# Mutating an antibody Fv against a Trp-rich protein

The target was a TIGR02450 family Trp-rich protein from Gammaproteobacteria. Its site consisted mainly of a polar strand, nearby loops and a short helical stretch.

Target sequence: MHQINPNKLLLSKWTSTSPQYKEKHFIVTKLIRDEEETVIECVLEAVINKNQHTTPWQVLKSSDNWQQGWK

Starting Fv: VH: QVQLQQSGADLVRPGASVKLSCTASGFTLTSYDMHWVKQRPEQGLEWIGRIIPRSGYTKYAPKFQDKATLTADTSSNTAYLQLSSLTSEDTAVYYCGRGYFIDSWGQGTTLTVSS VL: DIVMTQSQKLMSTSVGDRVSITCKASQILSYTIAWYQQKPGQSPKPLIYLADIRQTGVPDRFTGSGSGTDFTLTINNVQSDDLADYFCLQFYNSPLTFGAGTKLELK

Everything said here about structures and binding comes from computed predictions, with nothing measured. Antibody residues carry H: or L: for the heavy or light chain, and unprefixed residues belong to the target. Numbering is sequential along each chain. Each round mutated the incumbent, the best design so far, and was compared with it.

## CDR-H1 and the target strand

Round 1 tested H:D33L in CDR-H1, where the aspartate hydrogen-bonded to His53. Computed binding went down, and no reliable pose emerged. Leucine cannot form that bond, a likely cause of the loss.

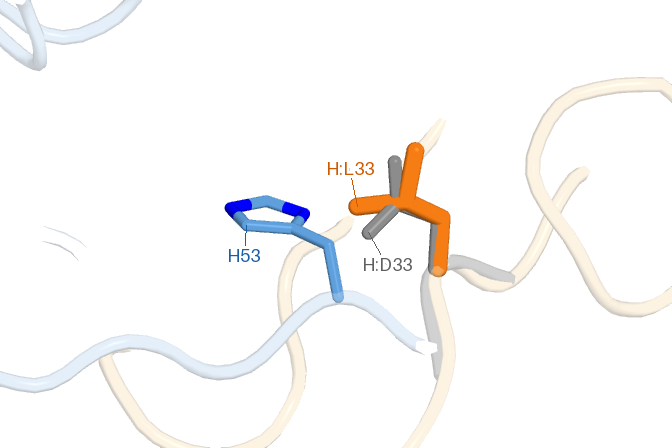
H:D33L overlaid on the earlier pose beside His53, with the old side chain gray, the new one orange and target residues blue. The close-ups each come from a single predicted structure, whose polar contacts are dashed; a bond that most other predictions lack is treated as absent in the text.

Round 2 combined H:S31A + H:S55A + L:S94L. H:Ser31 hydrogen-bonded to Gln52 and, through its backbone, to Thr54; H:Ser55 bonded to Asn51; L:Ser94 grazed Gln20. The calculation disfavored the set and left its placement uncertain. Removing hydroxyls from a polar interface may have been costly, but no single mutation could be blamed.

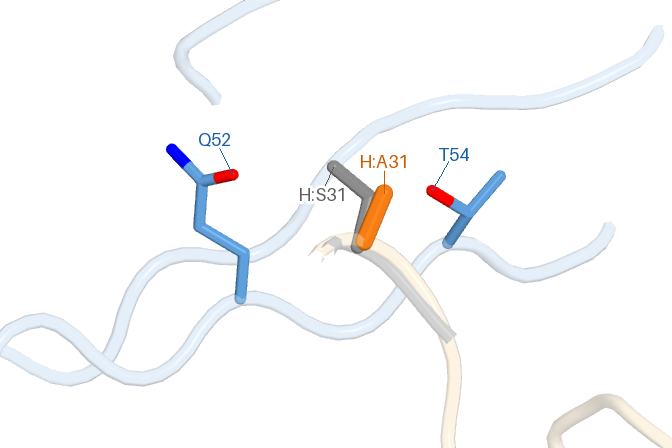
H:S31A with Gln52 and Thr54.

Round 3 introduced H:T30S + H:Y32D + L:I53T. H:Thr30 brushed Gln52, H:Tyr32 rested on Thr54, and L:Ile53 lay against Gln58. The variant was inferior by the score and had no dependable pose. Two packing side chains had become smaller and more polar, perhaps leaving their partners uncovered.

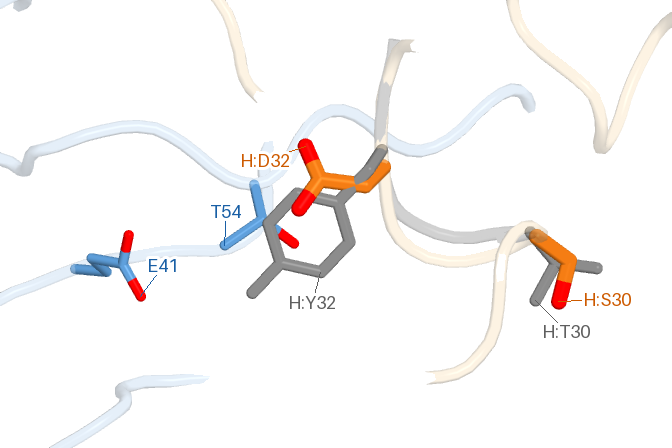
H:Y32D and H:T30S overlaid on the earlier pose, with Glu41 and Thr54.

Round 4 returned to the partner of His53 with H:D33E. This was predicted to be deleterious, and the complex could not be modelled with confidence. Glutamate keeps the charge but reaches farther, so this result and the leucine one suggested a need for a short hydrogen-bonding side chain.

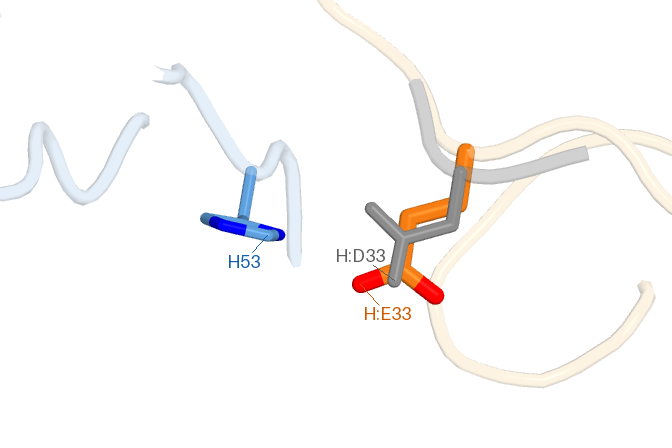
H:D33E with His53.

## CDR-H2 and the surrounding loops

In round 5, H:Y57D replaced a CDR-H2 ring that lay against Tyr21. Computed binding went up, making this the incumbent. The aspartate hydrogen-bonded to Asn51, while H:Ser31 switched from bonding with Gln52 to packing against it. The new bond apparently outweighed any repulsion from nearby Glu23.

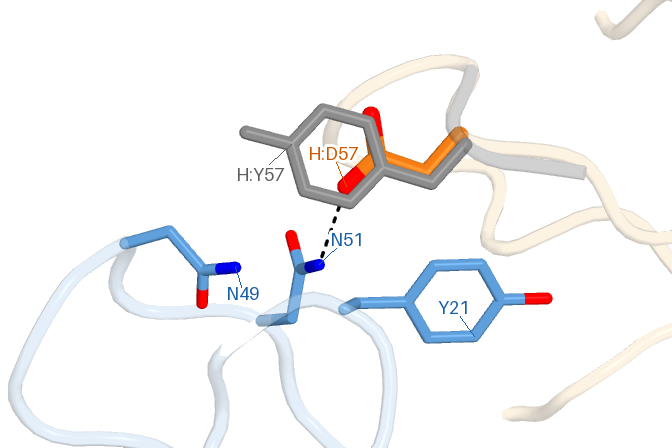
H:Y57D with Tyr21, Asn49 and Asn51.

Round 6 tried L:S30F in CDR-L1, whose serine hydrogen-bonded to Asp64. It was predicted to destabilize the complex greatly, and no credible pose was found. A large ring may have fitted poorly at this polar edge.

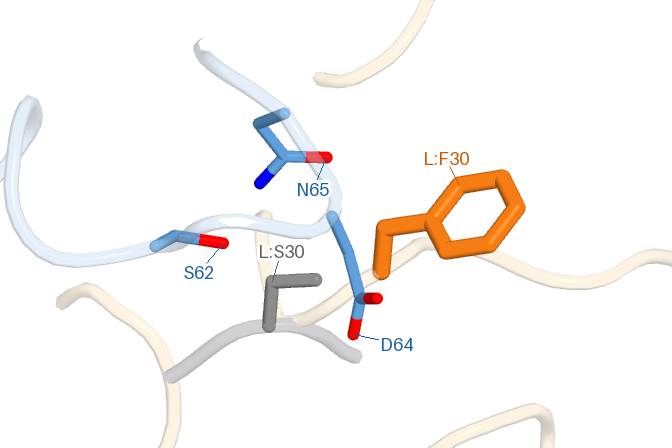
L:S30F with Ser62, Asp64 and Asn65.

Round 7 made H:G99S in CDR-H3, where the glycine only just reached Thr54. The calculation strongly disfavored it and gave no trustworthy pose. So faint a contact explained little; the loop may have needed glycine's small size or backbone freedom.

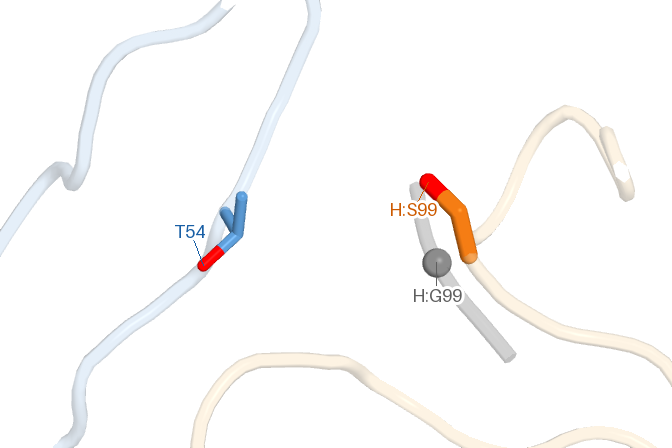
H:G99S with Thr54.

Round 8 combined H:R50F + H:Y100K + H:F101P. H:Arg50 bonded to and lay against Tyr21, H:Tyr100 covered Thr55 and Val59, and H:Phe101 sat on Pro56. Computed binding dropped sharply, and the binding mode was unresolved. Lost hydrogen bonding, lost aromatic packing or a proline-distorted loop could each have contributed.

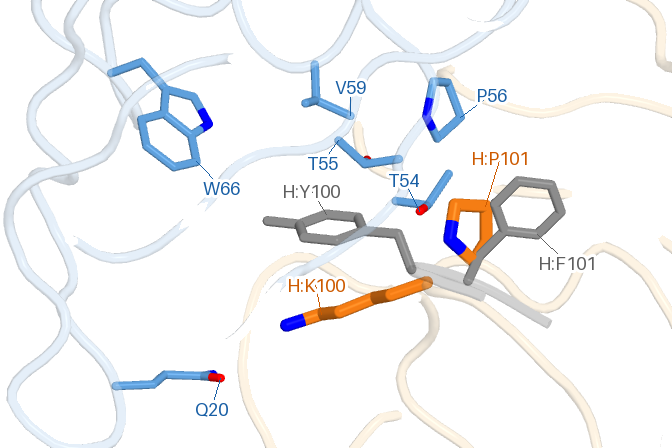
H:Y100K and H:F101P with Gln20, Thr54, Thr55, Pro56, Val59 and Trp66.

Round 9 trimmed a methyl group with H:I52V, at a CDR-H2 position touching Tyr21, Asn51 and His53. This was predicted to be beneficial and was carried forward. Valine kept the same partners. Elsewhere, H:Tyr100 reached Pro56 and L:Tyr31 bonded to the Gln58 backbone, while L:Ser30 lost its bond to Asp64. The smaller side chain may have let the Fv settle more closely.

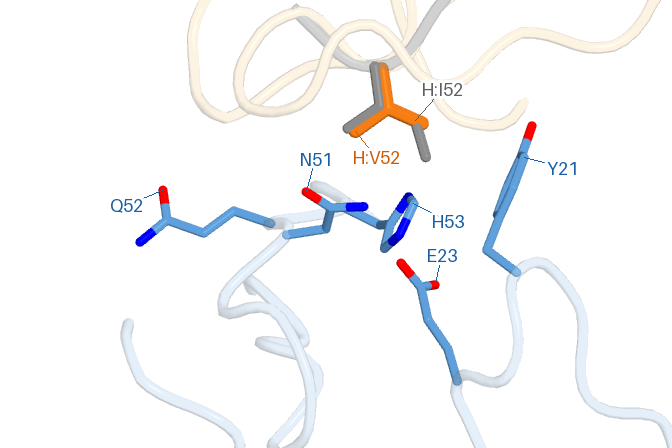
H:I52V with Tyr21, Glu23, Asn51, Gln52 and His53.

Round 10 paired H:D57Y + L:S30M. By then H:Asp57 touched Tyr21 as well as bonding to Asn51 near Glu23, and L:Ser30 skimmed Ser62 and Asn65. The pair was far inferior by the score. Tyrosine retained only the Tyr21 contact, and methionine lay against Met1 and Asp64. H:Ser31 returned to bonding with Gln52, but H:Arg54 lost a bond to the Lys50 backbone and H:Tyr100 left Pro56. Rounds 5 and 6 suggested that both mutations could have hurt.

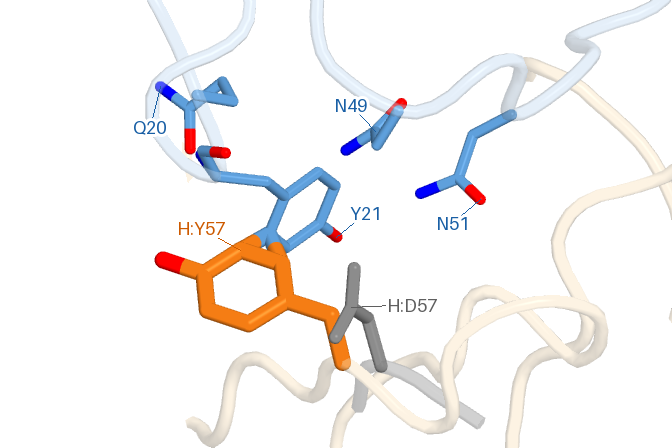
H:D57Y with Gln20, Tyr21, Asn49 and Asn51.

## CDR-H3 and the light-chain edge

Round 11 tested H:G99D, at a glycine that now had no persistent target contact. Computed binding went down steeply, without a convincing pose. As with serine, the added side chain may have crowded or reshaped the loop.

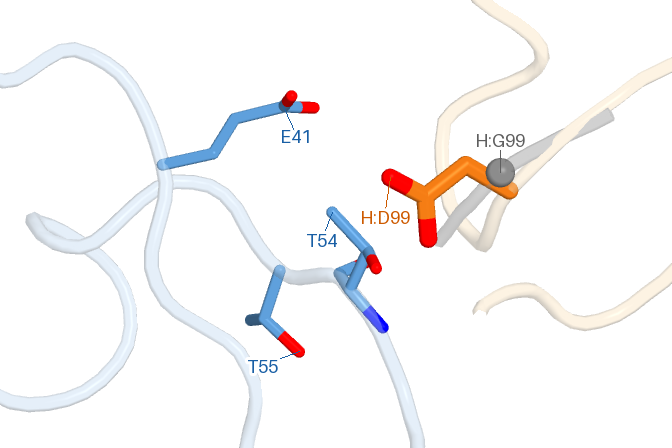
H:G99D overlaid on the earlier pose, with Glu41, Thr54 and Thr55.

Round 12 joined H:G99A + L:I53T, changing the same glycine and the isoleucine against Gln58. The pair was predicted to be highly deleterious, and its pose remained uncertain. Even a methyl group may have been too much at H:99, although L:I53T, never tested alone, could have shared the blame.

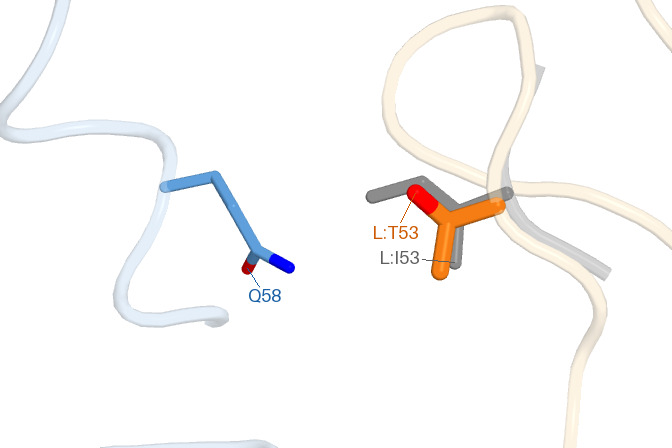
L:I53T with Gln58.

Round 13 made H:D103N + L:L29I. H:Asp103 sat near the like-charged Glu41, and L:Leu29 had no lasting target contact. The pair was predicted to stabilize the complex and became the incumbent. Asparagine hydrogen-bonded to Glu41, while L:Ile29 stayed out of contact. Turning a repulsion into a bond was the plausible explanation, though it was not isolated.

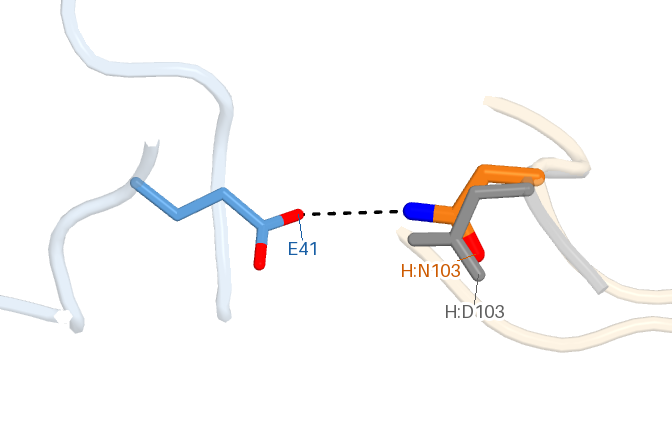
H:D103N with Glu41.

Round 14 tried L:Y31N + L:S94D. L:Tyr31 touched Met1 and Ser62 and bonded to the backbones of Gln58 and Ser62; L:Ser94, in CDR-L3, grazed Gln20. The calculation favored the pair, and both were kept. L:Asp94 hydrogen-bonded to Gln20, L:Asn31 merely brushed Met1, and H:Arg50 lost its bond to Tyr21. The Gln20 bond may have helped, but with so much lost, the contacts did not fully explain the gain.

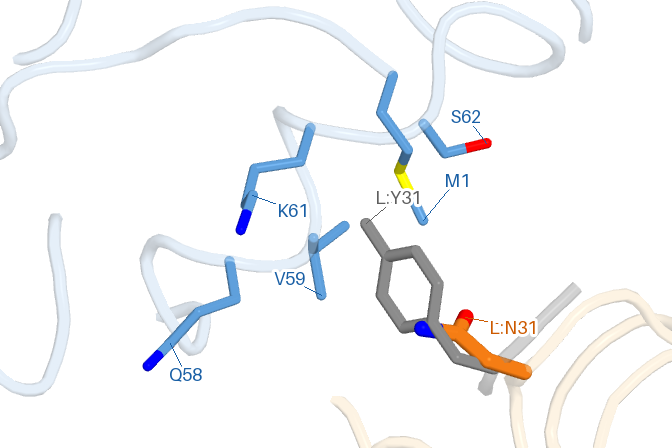
L:Y31N with Met1, Gln58, Val59, Lys61 and Ser62.

## Around Pro56 and the adjoining strand

Round 15 combined H:L29I + H:F101I + L:T32N. Of the old residues, only H:Phe101 steadily touched the target, at Pro56. The variant was superior by the score and took over as incumbent. Isoleucine preserved that contact, and the other two positions still made none. H:Tyr100 traded its Pro56 contact for a backbone-to-backbone hydrogen bond with Thr54. CDR-H3 may have aligned better with the strand, though credit could not be assigned to one mutation.

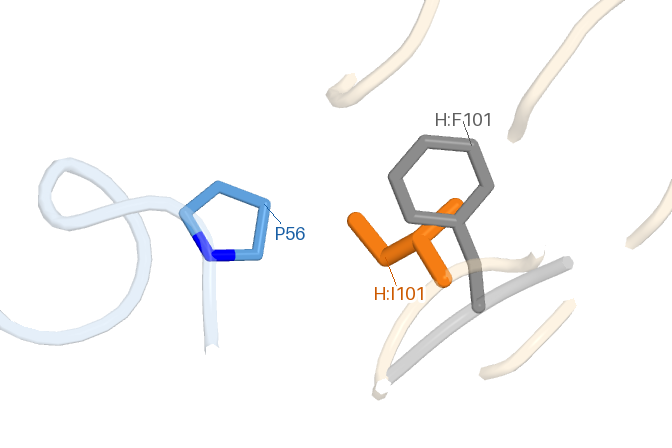
H:F101I with Pro56.

Round 16 tested H:S55Q + H:I101V, at the serine bonded to Asn51 and the isoleucine on Pro56. Together they were predicted to be neutral, so the incumbent stayed. Glutamine packed against Asn49 and Asn51, bonding to the Asn49 backbone and, through its own backbone, to Asn51. Valine lost steady contact with Pro56, H:Asp33 stopped packing against His53, and the H:Tyr100 bond to Thr54 disappeared. Gains and losses may have cancelled.

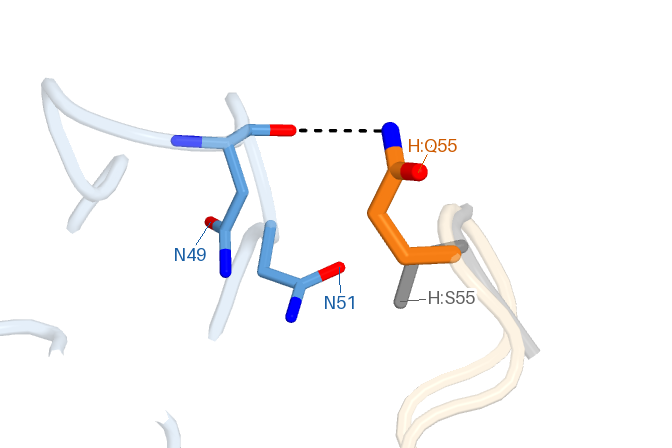
H:S55Q with Asn49 and Asn51.

Round 17 paired H:S31I + H:I101R. H:Ser31 lay against Gln52 with its backbone bonded to Thr54, and H:Ile101 covered Pro56. Computed binding fell heavily, and no pose could be trusted. A branched side chain may have disturbed the strand pairing, or a long, charged one may have suited the proline poorly.

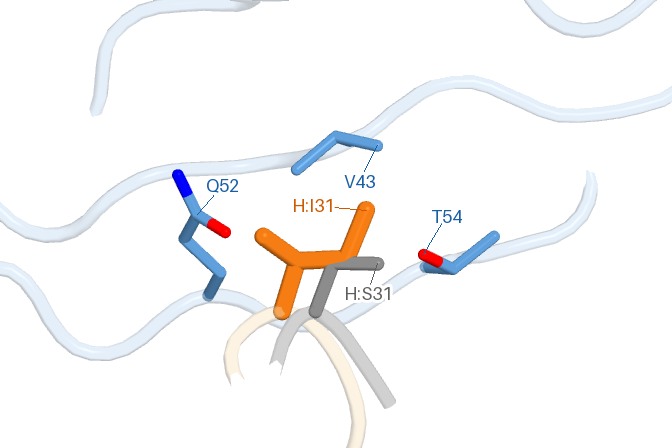
H:S31I overlaid on the earlier pose, with Val43, Gln52 and Thr54.

## The resulting interface

The best design came from round 15. It carried H:L29I + H:I52V + H:Y57D + H:F101I + H:D103N + L:L29I + L:Y31N + L:T32N + L:S94D. It was far superior to the start by the score, with a confidently predicted interface.

Final Fv: VH: QVQLQQSGADLVRPGASVKLSCTASGFTITSYDMHWVKQRPEQGLEWIGRIVPRSGDTKYAPKFQDKATLTADTSSNTAYLQLSSLTSEDTAVYYCGRGYIINSWGQGTTLTVSS VL: DIVMTQSQKLMSTSVGDRVSITCKASQIISNNIAWYQQKPGQSPKPLIYLADIRQTGVPDRFTGSGSGTDFTLTINNVQSDDLADYFCLQFYNDPLTFGAGTKLELK

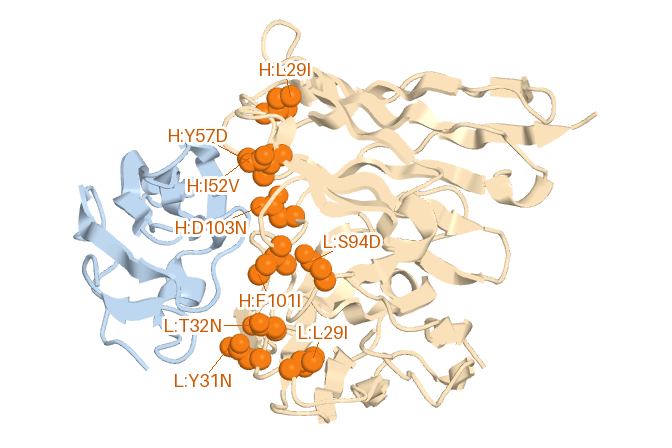
The whole final complex, with the target pale blue, the binder pale orange and side chains that differ from the start as orange spheres.

The predictions favored short polar side chains along the strand: aspartate at H:33 for His53, and serine at H:55 with aspartate at H:57 for Asn51. The backbones of H:Ser31 and H:Tyr100 paired with Thr54. Around this core, H:Arg50 bonded to Gln20, H:Arg54 formed a salt bridge with Glu45 and bonded to Lys50 and Gln52, and a neutral amide at H:103 appeared to suit Glu41.

Packing favored a compact valine at H:52, amid Tyr21, Asn51 and His53. The best model also kept H:Tyr32 on Thr54, H:Tyr100 over Thr55 and Val59, H:Ile101 and L:Tyr49 on Pro56, and L:Leu50 and L:Ile53 against the helix at Gln58.

The calculations argued against replacing H:Gly99, making H:33 longer or nonpolar, and adding bulk at L:30. Less certainly, since those mutations came in groups, they discouraged replacing H:Ser31 or putting charged residues at the packing positions H:32, H:100 and H:101.